We started with a 122-residue nanobody, modelled against a NifU family protein from Saprospirales.

Target sequence: MSTAEKNDLLQKIDTALNDVRPHLKVDGGNVEVVDITDDNIVKIKWVGTCVNCNMSEMTMRAGIEQTLRNKIPEIQSVEAINGLTIQNHP

Starting design: QVQLVESGGGSVQPGGSLRLSCVVSGYYDSINVVGWFRQVPGKGLEWVSGILRKYSSTYYADSVKGRFTISQDNAKNTVYLQMNSLKPEDTAMYYCAAVEFLDSPFSVRHYWGKGTQVTVSS

Predicted starting complex, target first:
């Protein structure tokens, strides 16, 4: 994948994540796209600390993957490079 | 009504294996995510693994990655957790949970089983 193609795809992914961000921001969190591999694996990074989260990390990862793959069918999977931090306790 | 029934728990020595099953009755087609949580007495629930059914995408907590495998058999409305290389710290009550996406993946309903005990000791 060329640098230009990669940058275009990262921009599309970042735009698609805007559907997710309002739900994360209610709980104090956010998400960033950090990379897409040559195998079309999206790498995301959890940002901020989730306060009073009503959703599990499982549900958030699944919701993000479904949202991205619905909009950008060439995506093969979504992986997080870090863990979702929940402030209220483990 | 959606109901979840776990099975496959038991006692095993360290290094052993167990396979948990979660049978989903009711309207299985509406369930988007199935996963496993565990609880040690006196501690909160810990997420273990999940599967996004539409794409068969699997997710694992770091503590179990490489040792546990989640899978589904849609013909049997069943989700499995294959647990290998079991350690004493894996001892817990294991709960199956199902997530139904309502209007969006961020408006959800949860369903819980009553749990199956896993004990890893010499």
């Amino acid at each position: 994948m060329s640098t230009a193609e990669k940058n275009d795809l990262l921009q599309k992914i970042d735009t698609a994540l805007n559907d997710v961000r309002p739900h994360l921001k209610v709980d104090g969190g956010n998400v960033e796209v950090v990379d897409i591999t040559d195998d079309n694996i999206v790498k995301i990074k959890w940002v901020g600390t989730c306060v009073n989260c009503n959703m599990s990390e499982m549900t958030m990862r699944a919701g993000i993957e479904q949202t991205l793959r619905n909009k950008i069918p060439e995506i093969q999977s979504v992986e997080a490079i870090n863990g979702l931090t929940i402030q209220n306790h483990p | 009504q959606v109901q979840l029934v776990e099975s496959g728990g038991g006692s095993v020595q360290p290094g052993g294996s167990l396979r948990l099953s979660c049978v989903v009755s009711g309207y299985y087609d509406s369930i988007n995510v199935v996963g496993w949580f565990r609880q040690v007495p006196g501690k909160g629930l810990e997420w273990v693994s999940g599967i996004l059914r539409k794409y068969s995408s699997t997710y694992y907590a770091d503590s179990v990655k490489g040792r546990f495998t989640i899978s589904q058999d849609n013909a049997k409305n069943t989700v499995y957790l294959q647990m290998n290389s079991l350690k004493p710290e894996d001892t817990a009550m294991y709960y199956c949970a199902a997530v139904e996406f309502l209007d969006s993946p961020f408006s959800v309903r949860h369903y819980w089983g009553k749990g199956t005990q896993v004990t890893v000791s010499s």

Nothing here was measured: structures and outcomes alike were computed. Residues were numbered sequentially along each chain, not by an antibody scheme.

The nanobody sat mainly on the target helix running from Glu57 to Asn70. Its Val33 in CDR1 and framework residues Phe37 and Trp47 gathered around target Met58, while CDR2 followed the helix from Arg61 to Asn70. In CDR3, Phe101 and Pro105 lay against the same helix, and Phe106 reached across to target Val20 and His23. Each mutant was built on the best design so far, called the template.

## Mutant 1

We began with Tyr55Glu + Pro105Asn. Tyr55 rested on target Arg69 and hydrogen-bonded to Asn70; Pro105 covered target Gly63. The predicted effect on binding was strongly negative, and no reliable pose emerged. Losing either the aromatic face or proline's rigidity could have been responsible.

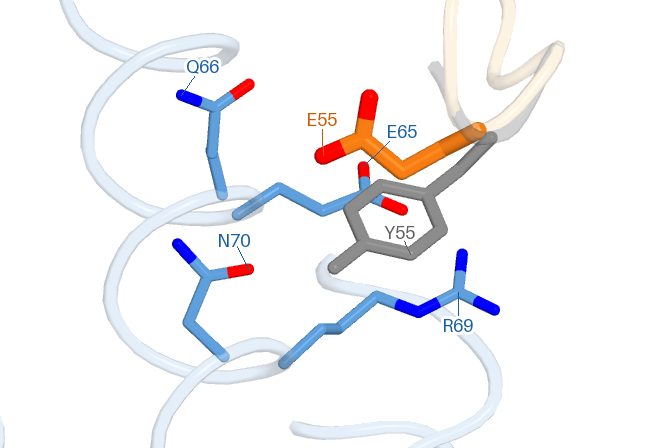
Tyr55Glu overlaid on the earlier pose, with the old side chain gray, the new one orange, and target Glu65, Gln66, Arg69 and Asn70 blue. The close-ups each come from a single predicted structure, whose polar contacts are dashed; the text counts only contacts that most of the models share.

## Mutant 2

Next came Ser57Gly + Ser104Thr. Ser57 hydrogen-bonded to target Glu65, and Ser104 grazed target His23. Of the two designs, the template was by far the better predicted binder. Neither new residue held a steady contact, and the nanobody shifted, taking its Val33 and Leu52 off target Ala62. The lost Ser57 hydroxyl may have helped position CDR2.

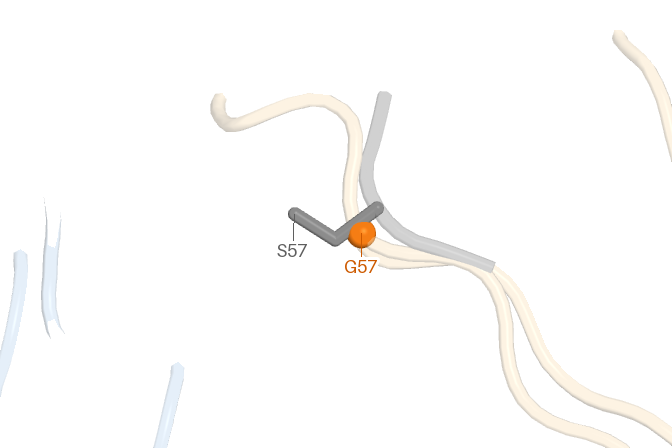
Ser57Gly, with the old binder overlaid on the new pose.

## Mutant 3

Tyr59Lys + Val99Thr replaced a tyrosine that lay against target Arg61 and Ala62 and hydrogen-bonded to Glu65, and a valine that brushed target Met58 and Thr59. Introduced into the template, the pair produced a large loss in predicted binding. The pose was uncertain, but lysine's charge may have been a poor substitute for the ring.

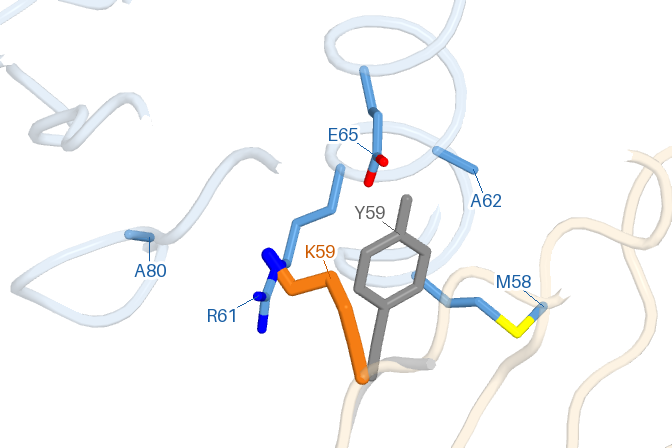
Tyr59Lys overlaid on the earlier pose, near target Arg61, Ala62 and Glu65.

## Mutant 4

Asp29Ser + Ser107Asp changed residues in CDR1 and CDR3 that had no steady target contact. Once these mutations were made, the modelled interaction was strengthened, and this mutant became the template. Neither new residue made steady contact either, so the contacts did not explain the gain.

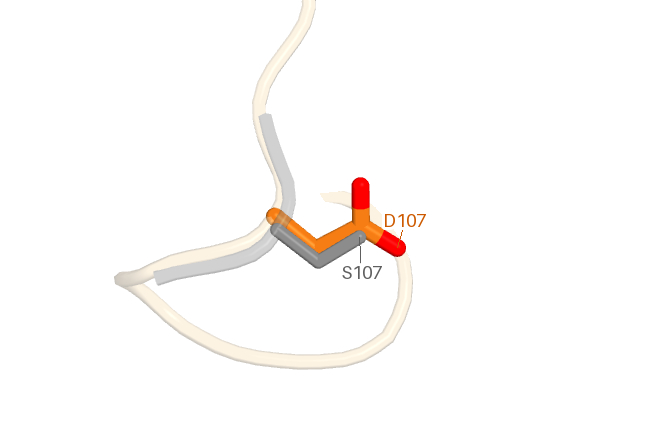
Ser107Asp, with no target residue close enough to draw.

## Mutant 5

In Gly35Trp + Phe101Leu, the original glycine just reached target Met58, and the phenylalanine leaned on target Ala62 and Gln66. In simulations, the mutant bound far less favorably than the template and had no dependable pose. Tryptophan probably crowded target Met58, although losing the Phe101 ring may also have mattered.

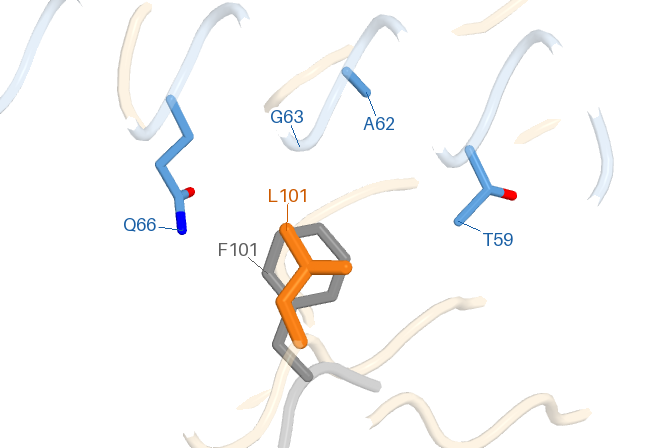
Phe101Leu beside target Thr59, Ala62, Gly63 and Gln66.

## Mutant 6

We then tried Leu52His + Asp103Gly. Leu52 nestled against target Ala62, Glu65 and Gln66; Asp103 had no lasting partner. The predicted effect on binding was negative. His52 kept target Ala62 and hydrogen-bonded to Gln66, Gly103 stayed unengaged, and binder Lys54 lost its bond to target Asn70. The new hydrogen bond may not have repaid leucine's packing.

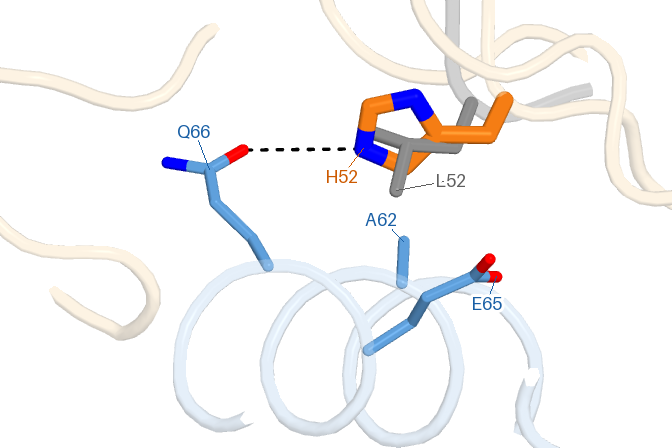
Leu52His beside target Ala62, Glu65 and Gln66.

## Mutant 7

Arg53Lys + Phe101Tyr altered an arginine without steady contacts and the ring lying on target Ala62 and Gln66. Between template and mutant, the better predicted binder was the mutant, which became the new template.

Lys53 made no steady contact. Tyr101 kept only target Gln66, which binder Pro105 now touched too, while binder Lys54 and Tyr55 lost their hydrogen bonds to target Asn70. CDR3 may have settled more snugly, but neither mutation could be credited alone.

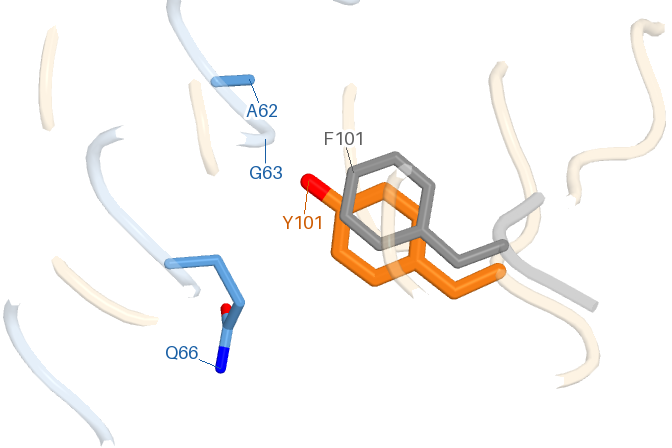
Phe101Tyr beside target Ala62, Gly63 and Gln66.

## Mutant 8

Leu52Thr + Tyr59Leu changed two CDR2 residues that both touched target Ala62 and Glu65. Placed in the template, the mutations produced a steep loss in computed binding, with no trustworthy pose. Smaller side chains probably left the helix poorly covered, and leucine could not supply tyrosine's hydrogen bond.

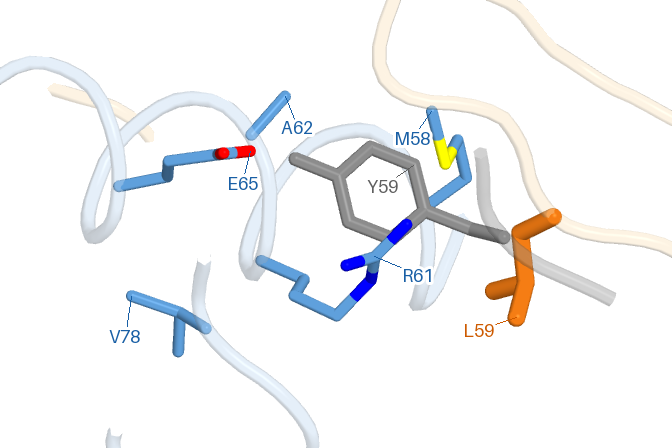
Tyr59Leu near target Met58, Arg61, Ala62 and Glu65.

## Mutant 9

Then came Tyr55His + Phe106Trp. Tyr55 now lay on target Gln66 and Arg69, while Phe106 occupied a largely nonpolar pocket of target Val20, His23, Met55, Met60, Gly63 and Ile64. With both changes made, the predicted interaction was severely undermined. No pose was convincing; tryptophan may have been too bulky for the pocket.

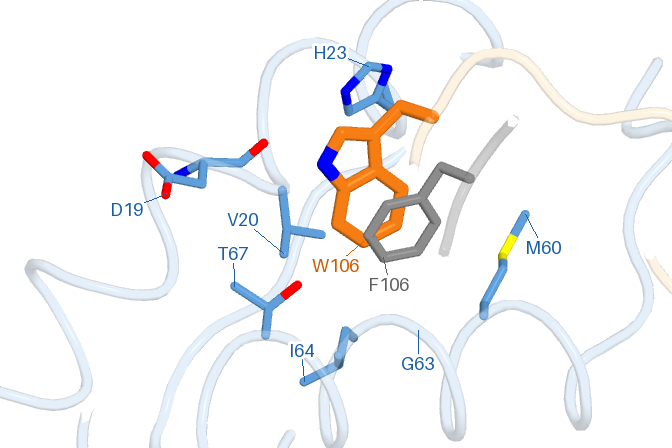
Phe106Trp near target Val20, His23, Met60 and Ile64.

## Mutant 10

Leu52Ile + Phe106Asp reshaped the leucine over target Ala62 and replaced the pocket's phenylalanine with an acid. In simulations, this mutant bound much less favorably than the template, and its placement was unresolved. Burying a charge among nonpolar side chains was a likely cost.

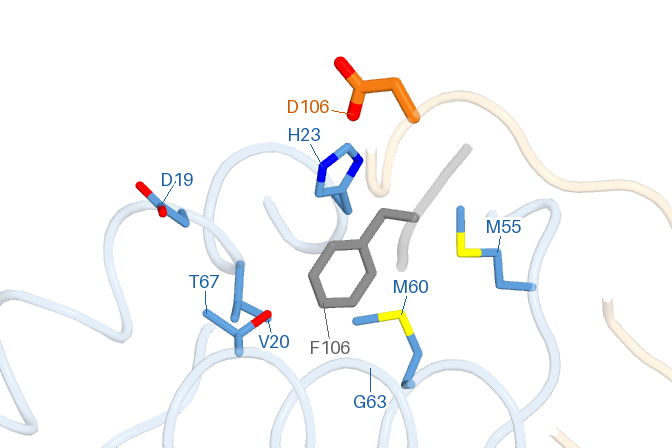
Phe106Asp overlaid on the earlier pose, near target Val20, His23, Met55 and Met60.

## Mutant 11

Leu52Tyr + Tyr55Arg replaced the leucine against target Ala62 and Glu65 and the tyrosine against target Arg69. The computed effect on binding was sharply negative, leaving no credible pose. Tyr52 may have crowded the helix, and Arg55 may have been repelled by the target's arginine.

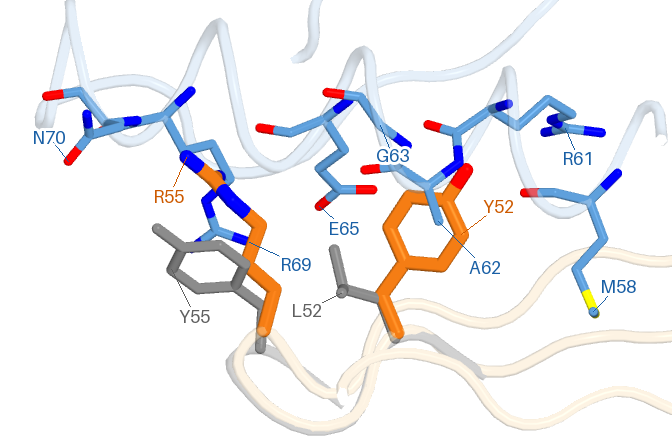
Leu52Tyr + Tyr55Arg overlaid on the earlier pose, near target Ala62, Glu65 and Arg69.

## Mutant 12

Phe106Leu + Asp107Gly exchanged the ring in the target pocket and an aspartate that skimmed target Met55. Of the two designs, the template was predicted to bind far better. The mutant could not be placed reliably. Hydrophobicity alone may not have sufficed in the pocket, or glycine may have loosened CDR3.

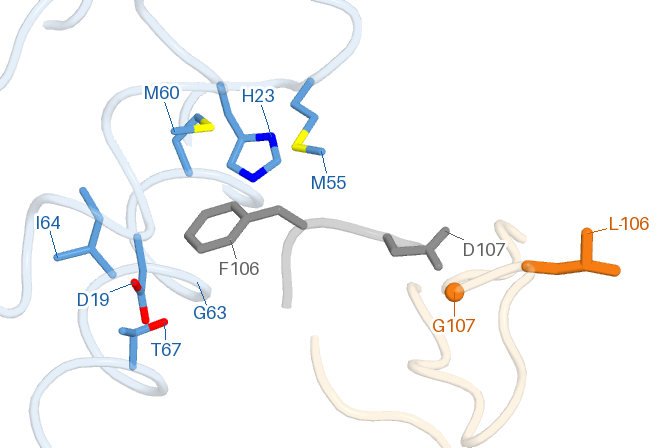
Phe106Leu + Asp107Gly overlaid on the earlier pose, near target His23, Met55 and Met60.

## Mutant 13

Tyr55Phe + Tyr59Asn changed one tyrosine on target Gln66 and Arg69 and another on target Arg61, Ala62 and Glu65. Introduced together, they produced a loss in predicted binding. Phe55 kept its predecessor's contacts, but Asn59 made only a hydrogen bond to target Arg61. The framework also lost contact with target Ser56 and Glu57. New contacts elsewhere apparently did not offset the lost packing.

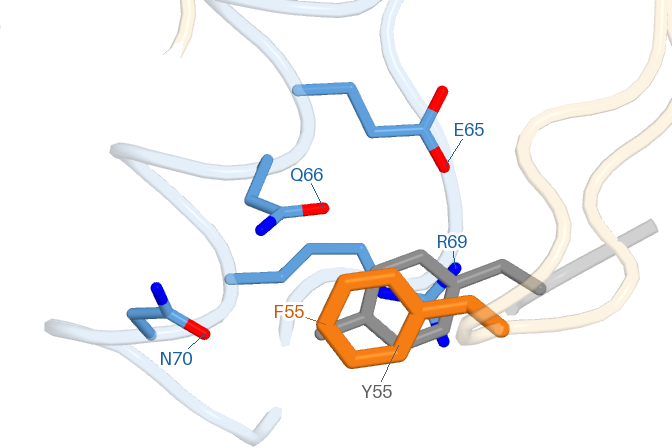
Tyr55Phe beside target Glu65, Gln66, Arg69 and Asn70.

## Mutant 14

Tyr55Trp + Phe106Gln enlarged the ring on target Gln66 and Arg69 and made the pocket's occupant polar. Once both were in place, the modelled interaction was greatly weakened. Trp55 retained those partners, whereas Gln106 touched only target His23, suggesting that the vacated pocket was costly.

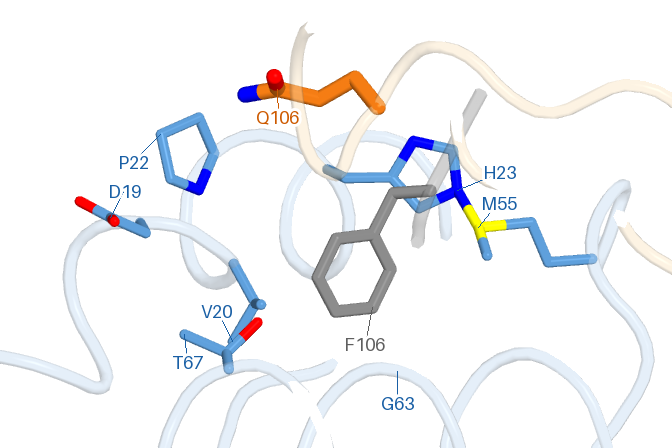
Phe106Gln near target Asp19, Val20, His23 and Met55.

## Mutant 15

Leu52Asp + Pro105Ile replaced the leucine beside target Glu65 and the proline on target Gly63 and Gln66. The simulated mutant bound far less favorably than the template, without a clear pose. Aspartate may have repelled target Glu65, and isoleucine may have distorted CDR3.

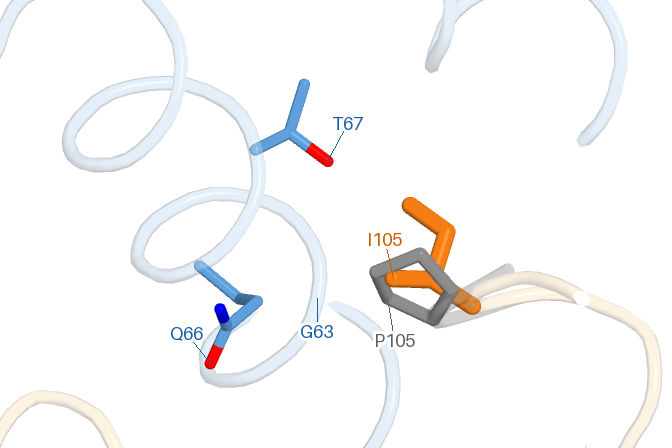
Pro105Ile overlaid on the earlier pose, near target Gly63, Gln66 and Thr67.

## Mutant 16

Tyr55Gln + Phe106Asn substituted amides for the rings on target Arg69 and in the target pocket. The expected effect on binding was heavily negative. The pose remained in doubt, but neither amide seemed likely to replace a ring's broad packing surface.

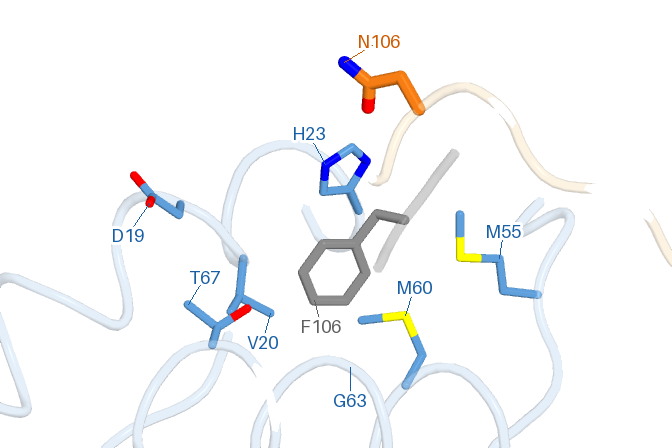
Phe106Asn overlaid on the earlier pose, near target Val20, His23, Met55 and Met60.

## Mutant 17

Leu52Val + Tyr55Val shortened two side chains that shared target Gln66 and reached Ala62 and Arg69, respectively. Between the two designs, the much better predicted binder was the template. No firm pose was found, perhaps because the valines fell short of the helix.

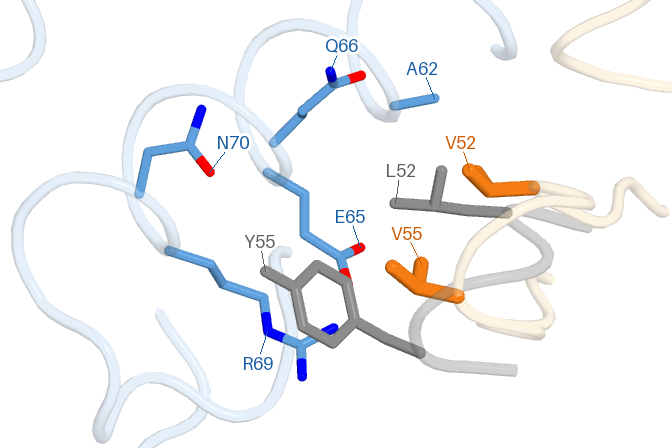
Leu52Val + Tyr55Val near target Ala62, Glu65, Gln66 and Arg69.

## Mutant 18

Tyr55Phe + Phe106Tyr removed a hydroxyl from the ring on target Gln66 and Arg69 and added one to the ring in the pocket. In the template, the pair produced a loss in computed binding. Phe55 kept only target Arg69. Tyr106 hydrogen-bonded to the backbone of target Asp19 and lay along Asp19, Val20, Pro22 and His23, while binder Pro105 lost its contacts. The hydroxyl probably drew the ring away from the pocket's methionines.

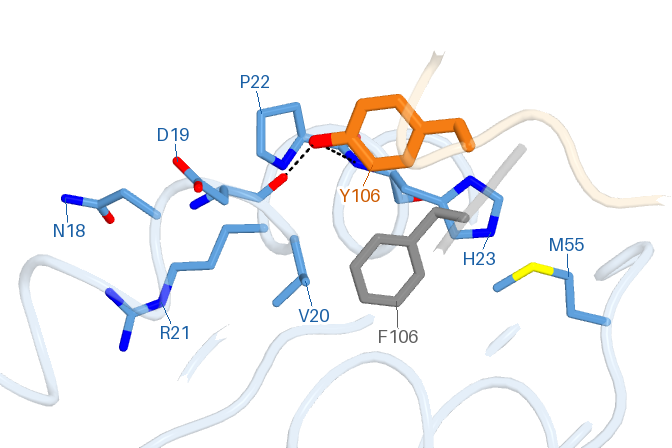
Phe106Tyr near target Asp19, Val20, Pro22 and His23.

## What the predictions favored

The best design was mutant 7, carrying Asp29Ser + Arg53Lys + Phe101Tyr + Ser107Asp. Its interface was modelled with confidence, and it was predicted to bind far better than the start.

Final design: QVQLVESGGGSVQPGGSLRLSCVVSGYYSSINVVGWFRQVPGKGLEWVSGILKKYSSTYYADSVKGRFTISQDNAKNTVYLQMNSLKPEDTAMYYCAAVEYLDSPFDVRHYWGKGTQVTVSS

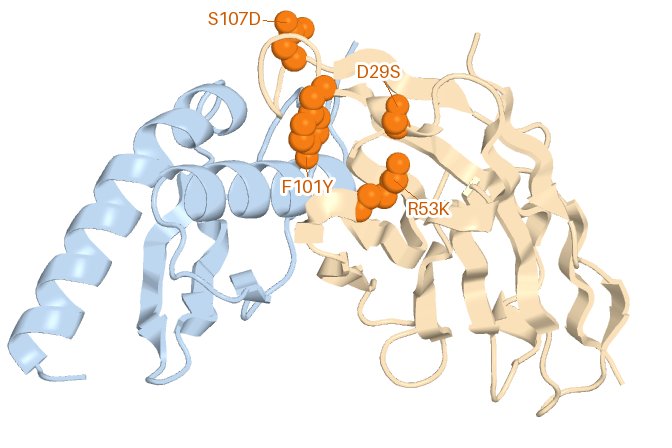
The final complex, with the target pale blue, the binder pale orange and side chains that differ from the start as orange spheres.

Because mutations always came in pairs, preferences at single positions remained inferences. The predictions favored keeping the binder's core: Phe106 as a plain aromatic ring in the nonpolar pocket, Pro105 over target Gly63, and Leu52 as a medium-sized hydrophobe on target Ala62. They also favored Tyr59 and Ser57 offering hydroxyls to target Glu65, with Tyr55 on target Arg69 and Tyr101 on target Gln66. Binder Val33, Phe37 and Trp47 surrounded target Met58 but were never varied.

The changes to avoid in the binder were resizing positions 52 and 106 or making them polar, removing the rings at 55, 59, 101 or 105, and adding bulk at 35. Hydrogen bonds to target Asn70 appeared dispensable, and new hydrogen bonds did not seem to repay lost packing. The predictions favored modest changes at and beyond the rim of an intact, closely fitted core.